Designing a minibinder for an Aestuariispira insulae SET domain-containing protein

The target was a SET domain-containing protein from Aestuariispira insulae, shown here in whole or in part: MEKGPSQAGESVWTDDQIPDLPGKLSHRIDGIEVRETGSQTKGRGLFAIRPIPAKTVLDLSPVHIIPPADYRIIRDLGCRHHIFAWDQHNGEEISAAIAYGILSFCNHGDQPNARIARDMAGCRMALISTCDIRADEEITIRYFNTRFRDEPN

The starting minibinder was: MKKLSVQALDDAMQAFMDEIDKRGIPLENLTVEDTKEIAERFKKLSKSQLKVLGENLAYNIGMELAEKGMKKKAKKVAKNILKGFEEFIQ

Folding the sequences together gives this model.
């Protein structure tokens, strides 16, 4: 019926946007690497060595789950850059995960070209391109701080 | 409806951010009306899910603006987002 611009917006938000993940415990394509960004504040970043098509699983690695009680202790520490919200417990508390993959070097971008996806059953985190990425382009995600009611500021 | 998983919440927030970009709206200029128009794309969510989404968007967009030195605009935009979702839910 309607195939115009509204179809594109609706297709962006679905559970089915995650590509099929490899069955191996971990996976990483050859075409990405860590480089110095030249920015003293950013330090290192993740970069494409060659062009990467959209919807490619770039990195898939096991995570270490941080239970809600432990996360509550560490969330106010300055080292939380590599700590991701993982799962909601009892509607109010969350667990978190430490990402061990090369995706942990992925900086924030206001116009990201990648995203993370949580493989809950496999306890893995994936980095997935969301658009075509050119050779030598930095790979970025948008960082979110996930909050549920009753968490301190 | 089920409560939002962390992944679904992140995906919804990213979709909201994508709509802002598609419409060419600078984050610091996001209004109550803009928020209500974009929230329409999430009308399948329950009232409680929409509330959680709005709270997380307000927090994350507010933090982004504050990190850019726009503390007053951060507070205004965060309030606009909350009000937009509250009005949409009604």
């Amino acid at each position: 019926m309607e195939k115009g611009p509204s179809q594109a917006g609706e297709s962006v938000w679905t559970d089915d946007q995650i590509p099929d993940l490899p069955g191996k415990l971990s996976h990483r394509i050859d075409g990405i690497e860590v480089r110095e960004t030249g920015s003293q504040t950013k330090g290192r970043g993740l970069f494409a060595i060659r062009p990467i098509p959209a919807k490619t699983v770039l990195d898939l690695s096991p995570v270490h789950i941080i239970p809600p009680a432990d996360y509550r202790i560490i969330r106010d520490l300055g080292c939380r850059h590599h700590i991701f919200a993982w799962d909601q417990h009892n509607g109010e508390e969350i667990s978190a995960a430490i990402a061990y993959g090369i995706l942990s070097f992925c900086n924030h971008g206001d116009q990201p070209n990648a995203r993370i996806a949580r493989d809950m059953a496999g306890c893995r985190m994936a980095l997935i391109s969301t658009c075509d990425i050119r050779a030598d382009e930095e790979i970025t995600i948008r960082y979110f701080n996930t909050r549920f009611r009753d968490e301190p500021n | 409806m089920k409560k939002l998983s962390v992944q679904a919440l992140d995906d919804a927030m990213q979709a909201f951010m994508d709509e802002i970009d598609k419409r060419g709206i600078p984050l610091e200029n996001l209004t109550v009306e803009d928020t209500k128009e974009i929230a329409e794309r999430f009308k399948k969510l329950s009232k409680s899910q929409l509330k959680v989404l709005g709270e997380n968007l307000a927090y994350n967009i507010g933090m982004e603006l504050a990190e850019k030195g726009m503390k007053k605009k951060a507070k205004k935009v965060a309030k606009n987002i909350l009000k937009g979702f509250e009005e949409f839910i009604q």

All structures and effects on binding were computed, coming from a model's judgment of the interface rather than from measurement.

Our first candidate made the binder edits Asp11Glu, Ala15Gly, Leu45Val and Tyr59Phe. Asp11 had formed a salt bridge with target Arg115. It and Leu45 had rested on target Trp13, which Ala15 grazed, while Tyr59 lay against target Asn145 and Arg147. Following these edits, the target was predicted to be bound worse than by the parent, the best design so far. Glu11 kept the bridge and Phe59 kept its partners, but positions 11, 15 and 45 all left Trp13. Uncovering that ring probably cost something.

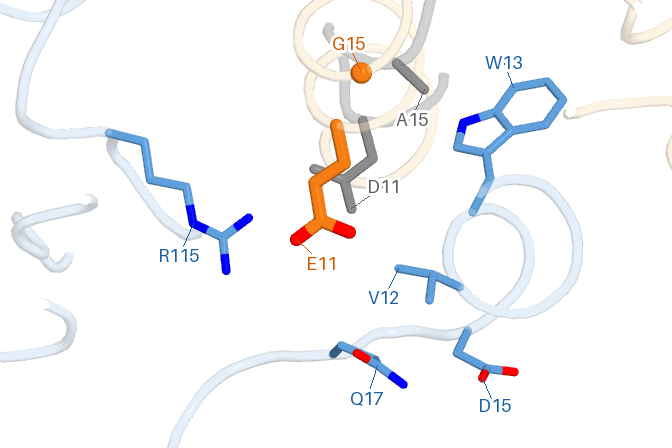
Asp11Glu and Ala15Gly are shown near target Trp13 and Arg115, with old side chains gray, new ones orange and target residues blue. Throughout, dashed lines are the polar contacts of just the one model drawn; the text counts only contacts that most of the models share.

Next came Lys3Arg, Gln7His and Glu64Lys. Lys3 had only skimmed the target, but Gln7, on the binder's first helix, had hydrogen-bonded to the backbone of target Ile116 and Arg118. Glu64 had paired with target Arg142. This variant was predicted to perform far worse than the parent. It had no reliable placement, so we could only suspect that histidine failed to reproduce the glutamine's bonds to the target strand.

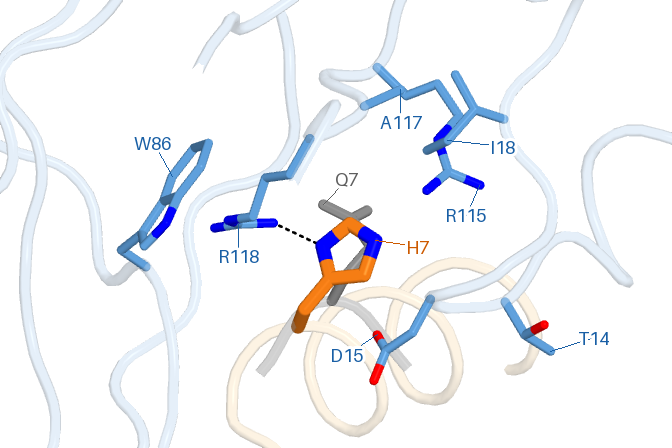
Gln7His is shown with target Arg115, Ala117 and Arg118.

We then tried Asp10Glu, Asp11Pro, Glu19His and Asn60Ser. Asp10 and Asp11 had paired with target Arg118 and Arg115, Asn60 had bonded to the backbone of target Asn145, and Glu19 had no stable partner. Together, the edits were predicted to be highly detrimental to binding. No dependable complex emerged. Proline was a plausible culprit, since it removes a charge here and disrupts helical hydrogen bonding.

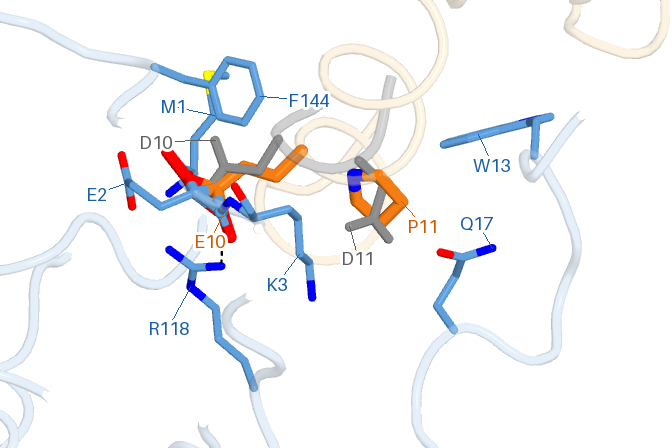
Asp10Glu and Asp11Pro are shown with target Trp13, Arg118 and Phe144.

Another candidate combined Gln7Tyr, Asp11Ser, Ala15Gly and Asn56Ser. Gln7 and Asp11 had held the target's Arg115 to Arg118 strand, Ala15 had grazed target Trp13, and Asn56, on the third helix, had bonded to the backbone of target Arg147. According to the prediction, the binder became far worse at holding the target. Its position was uncertain, perhaps because several polar anchors had gone at once.

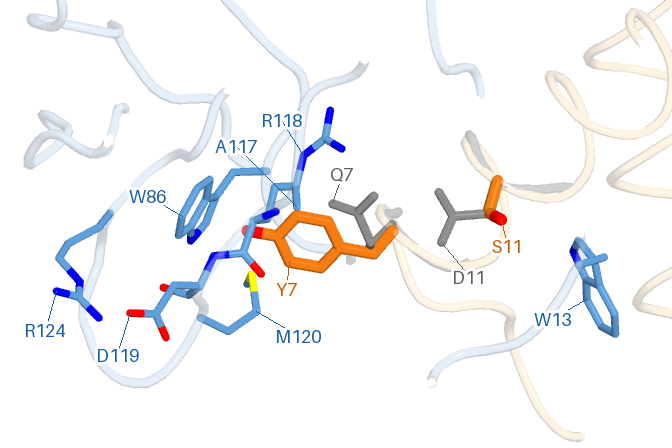
Gln7Tyr and Asp11Ser, overlaid on the parent's pose, are shown with target Trp13, Ala117 and Arg118.

Asp11Glu and Asn56Ser returned alongside Ala12Trp and Gln14Val. Besides the Arg115 and Arg147 anchors, this set altered Ala12, which sat against target Trp13, and Gln14, against target Phe144. The target was expected to be bound far worse than by the parent. The model settled on no convincing arrangement. One possibility was that tryptophan could not fit where alanine had.

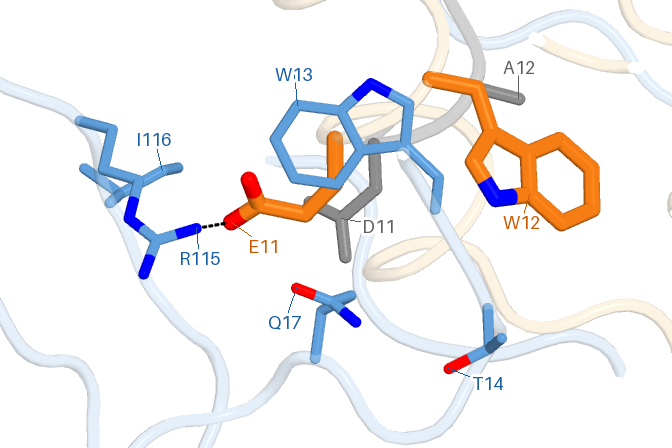
Asp11Glu and Ala12Trp are shown with target Trp13 and Arg115.

We turned to Val6Ile, Asp10Glu and Met17Tyr. Val6 had nestled among target Ala85, Trp86, Asp87, Arg118 and Phe148. Asp10 had engaged target Arg118, Phe144 and Thr146, and Met17 had lain on target Arg142 and Phe144. In the prediction, this variant performed better than the parent, and it became the new parent. Ile6 kept most of its site, Glu10 kept the Arg118 bridge but not the Thr146 bond, and Tyr17 rested on Arg142, to which binder Gln14 now hydrogen-bonded. Fuller filling at position 6 or a better hold on Arg142 may have helped, though no edit was isolated.

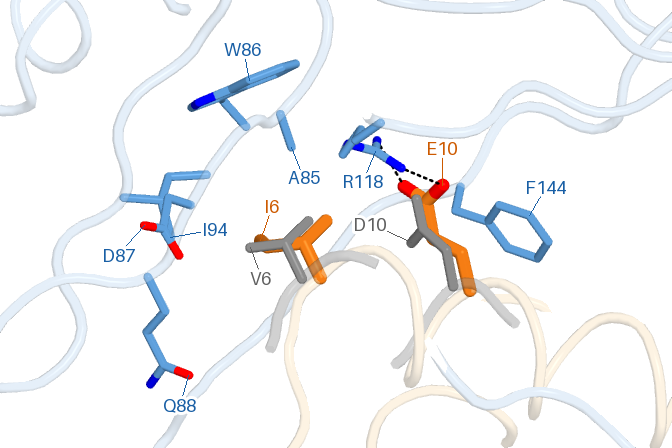
Val6Ile and Asp10Glu are shown with target Ala85, Trp86, Asp87, Arg118 and Phe144.

On that parent we made Ile6Glu, Gln14Arg, Asn56Tyr and Glu64Pro. Ile6 had occupied the site beside target Asp87, Gln14 and Glu64 had bonded to target Arg142, and Asn56 had held target Arg147. These edits were predicted to be severely detrimental to binding. There was no trustworthy pose to inspect, but repulsion seemed likely, with an acid placed near Asp87 and an arginine near Arg142.

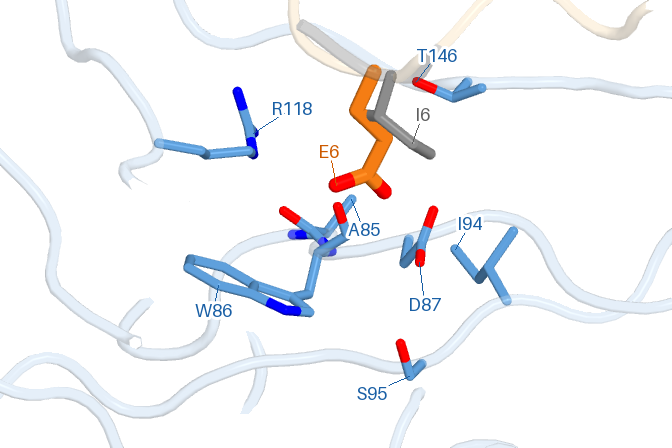
Ile6Glu, overlaid on the parent's pose, is shown with target Ala85, Trp86, Asp87 and Ile94.

The next candidate carried Ala8Arg, Leu45Trp, Val52Met and Asn60Gln. Ala8 and Leu45 had brushed target Trp13, Val52 had leaned on target Phe148, and Asn60 had bonded to the target's Asn145 backbone. By the prediction, the binder was no better or worse at holding the target, so the parent stayed. Arg8 reached target Asp15, Trp45 found no lasting partner, and Met52 remained on Phe148. Gln60 kept the backbone bond and added one to target Tyr143, suggesting that either amide could serve there.

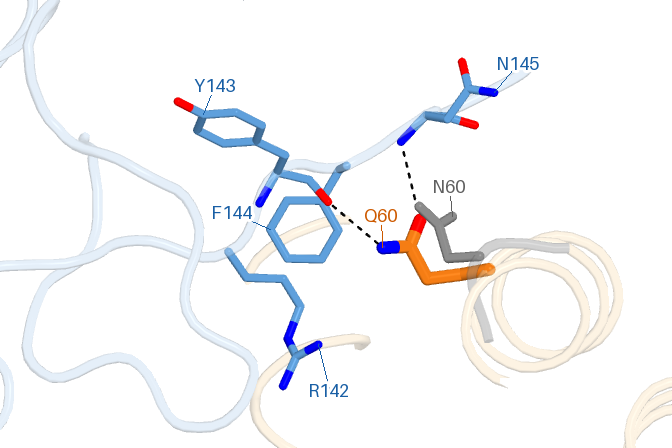
Asn60Gln is shown with target Tyr143, Phe144 and Asn145.

Then came Glu10Lys, Gln14Leu, Arg41Ala and Asn60Tyr. The old residues had, respectively, bridged to target Arg118, bonded to Arg142, grazed Trp13 and bonded to the Asn145 backbone. After these edits, the target was predicted to be bound far worse than by the parent. The binder could not be placed with confidence. Reversing the charge facing Arg118 probably hurt, as may the loss of both amides.

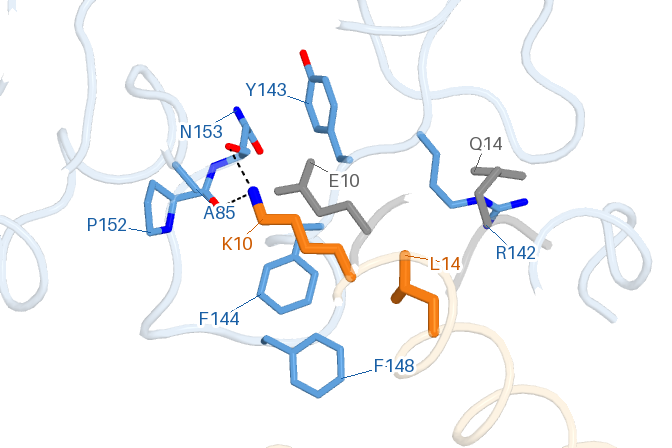
Glu10Lys and Gln14Leu are shown with target Arg142, Tyr143 and Phe144.

We next tested Ile6Gln, Tyr17Trp, Asp21Thr and Glu64Lys. Ile6 had sat by target Trp86, Tyr17 on target Arg142, and Asp21 just within reach of target Gln111. Glu64 had paired with Arg142, but close to the like charge of target Asp110. The variant was predicted to perform on par with the parent and was not kept. In a shifted pose, Gln6 bonded to target Gln88 and Trp17 stayed on Arg142. Lys64 paired with Asp110, while binder Lys68 lost that bridge and Asn56 lost its backbone bond. Gains and losses apparently balanced.

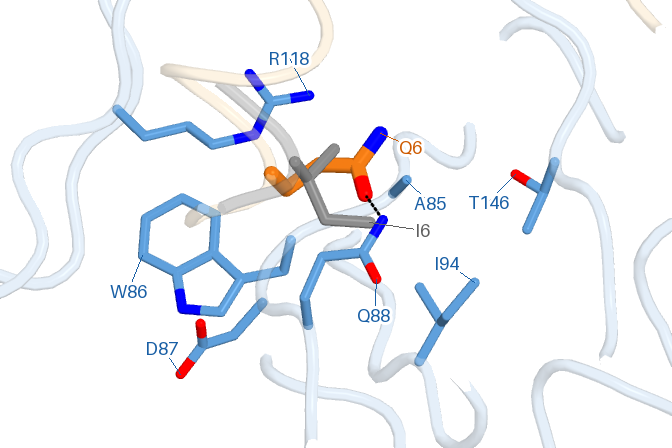
Ile6Gln is shown with target Trp86, Asp87, Gln88 and Arg118.

Ala12Pro, Gln14Asn, Asp21Tyr and Lys68Glu followed. Ala12 had pressed on target Trp13, Gln14 had bonded to target Arg142, Asp21 had skimmed target Gln111, and Lys68 had paired with target Asp110. The set was predicted to be strongly detrimental to binding. The binder moved, and although Tyr21 bonded to Gln111, Pro12 scarcely met Trp13, Asn14 traded Arg142 for target Phe144, and Glu68 had no partner. A strained helix and the lost polar pairs probably outweighed the new bond.

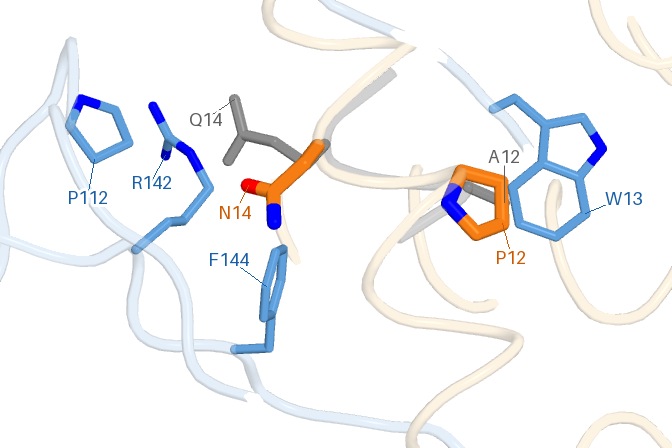
Gln14Asn and Ala12Pro are shown with target Trp13, Arg142 and Phe144.

Another candidate joined Asp11Pro, Asp21Glu and Leu45Phe. Asp11 had bridged to target Arg115, while Asp21 and Leu45 had lightly met target Gln111 and Trp13. According to the prediction, the binder became much worse at holding the target. Glu21 and Phe45 made firmer contact, but Pro11 lay on target Val12 without the bridge, and in the altered pose binder Gln7 lost its bonds to the target backbone. Extra packing apparently could not replace those anchors.

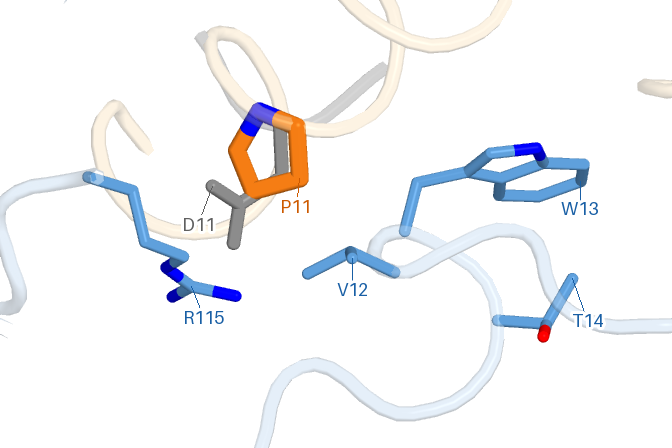
Asp11Pro is shown with target Val12, Trp13 and Arg115.

We also tried Glu10Asp, Met13Ile and Asn56Gln. Glu10 had paired with target Arg118 and, like Met13, touched target Phe144, while Asn56 had bonded to the target's Arg147 backbone. With these edits, the target was expected to be bound worse than by the parent. Asp10 and Ile13 kept their partners, but the pose shifted, Gln56 lost the backbone bond, and binder Glu64 left target Arg142. The longer amide may have fitted position 56 poorly.

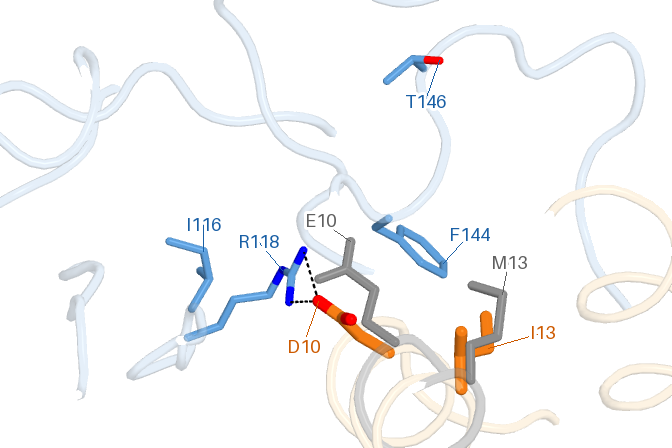
Glu10Asp and Met13Ile are shown with target Arg118 and Phe144.

Next were Ile6Phe, Tyr17His and Glu55Arg. Ile6 had packed by target Trp86 and Phe148, Tyr17 had rested on target Arg142, and Glu55 had grazed target Arg149. The variant's predicted performance matched the parent's, and we kept the parent. With the binder repositioned, Phe6 also reached target Gln88, Ile94 and Thr146, His17 bonded to Arg142, and Arg55 stayed peripheral. The site at position 6 evidently had room for a ring, but the contacts did not explain why no gain followed.

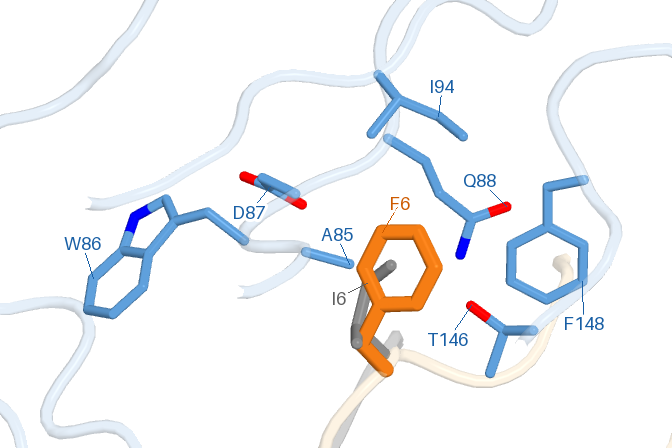
Ile6Phe is shown with target Trp86, Gln88, Ile94 and Phe148.

We then combined Ile6Arg, Glu10Asp, Asp11Thr and Arg41Thr. Ile6 had occupied the target's Trp86 site, Glu10 and Asp11 had paired with target Arg118 and Arg115, and Arg41 had brushed target Trp13. These edits were predicted to be very detrimental to binding. Asp10 kept its bridge and Thr41 stayed marginal, but the pose changed, Arg6 sat near Arg118, Thr11 gave up Arg115, and binder Asn56 lost its backbone bond. Repulsion and missing anchors were the likely causes.

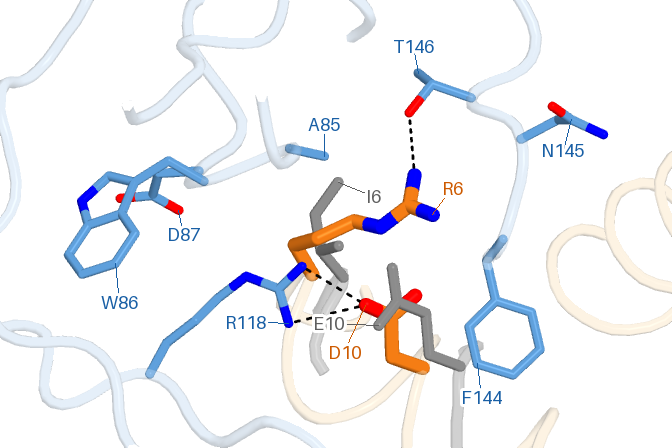
Ile6Arg and Glu10Asp are shown with target Trp86, Asp87, Arg118 and Phe144.

Asp11Asn, Tyr17Arg and Lys51Asp came next. Asp11 had bridged to target Arg115, Tyr17 had lain on target Arg142, and Lys51 had no regular partner. In the prediction, the edits made the binder worse at holding the target. Asn11 made a hydrogen bond in place of the salt bridge, Arg17 put positive charge beside Arg142, and Asp51 stayed clear. Both contacting edits probably suited these target arginines less well.

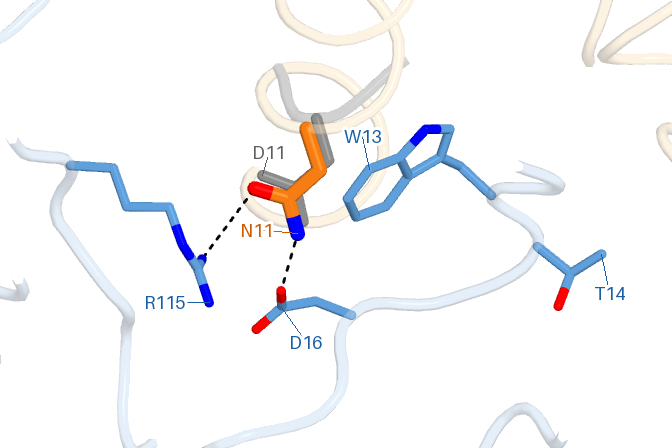
Asp11Asn is shown with target Trp13 and Arg115.

We went on to Arg41Phe, Lys44Gly, Tyr59Trp and Glu64Asn. Arg41, on the second helix, had only grazed target Trp13, and Lys44 had no stable partner. Tyr59 had lain on target Asn145 and Arg147, and Glu64 had paired with target Arg142 near Asp110. Following these edits, the target was predicted to be bound better than by the parent, and all were kept. Phe41 settled against target Ser11, Val12 and Trp13, with a backbone-to-backbone bond to Trp13, and binder Lys43 reached Val12. Gly44 stayed clear, Trp59 kept the tyrosine's partners, and Asn64 gave up both the bridge and the repulsion. The new grip on the Trp13 loop was a plausible reason, though the edits were never separated.

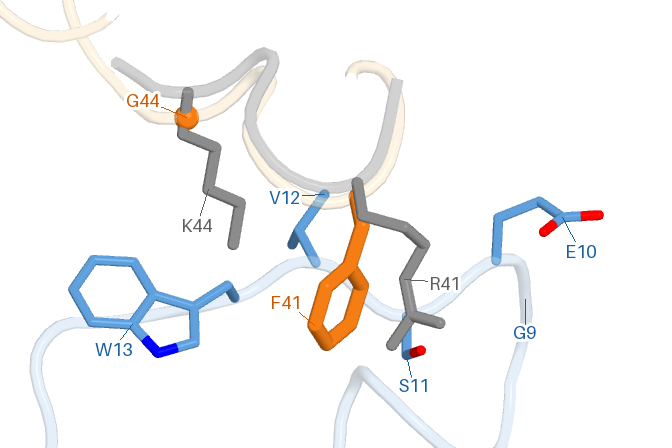
Arg41Phe and Lys44Gly are shown with target Ser11, Val12 and Trp13.

That candidate was the best overall, predicted to bind far better than the start through a confidently modelled interface. It carried Val6Ile, Asp10Glu, Met17Tyr, Arg41Phe, Lys44Gly, Tyr59Trp and Glu64Asn, giving this sequence: MKKLSIQALEDAMQAFYDEIDKRGIPLENLTVEDTKEIAEFFKGLSKSQLKVLGENLAWNIGMNLAEKGMKKKAKKVAKNILKGFEEFIQ

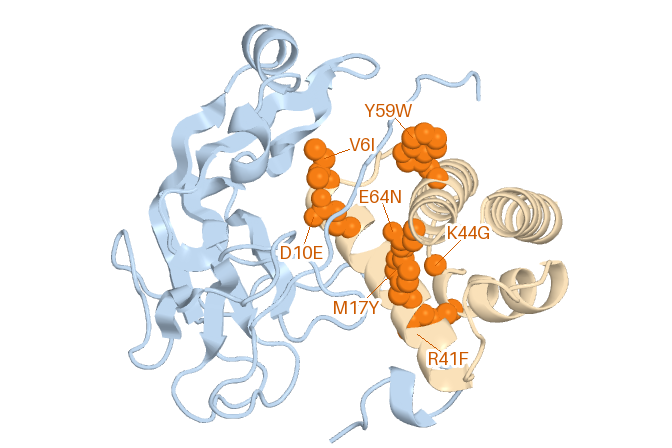
The final complex is shown with the target pale blue, the binder pale orange and the side chains that differ from the start as orange spheres.

So what did this target want? With edits always grouped, the lessons were inferences. On the binder's first helix, the predictions favored an uncharged residue such as isoleucine at position 6, Gln7 bonding to the target strand, an acid at 10 for target Arg118, and aspartate specifically at 11 for target Arg115. They favored Gln14 and a ring at 17 for target Arg142, with Met13 on target Phe144. Around target Trp13, they favored small Ala12 and Ala15 and an aromatic residue at 41. On the third helix, they favored Asn56 and an amide at 60 to bond with the target backbone, an aromatic at 59, and Lys68 facing target Asp110. They disfavored proline in the contacting helices, either charge at position 6, and positive side chains aimed at the target's arginines.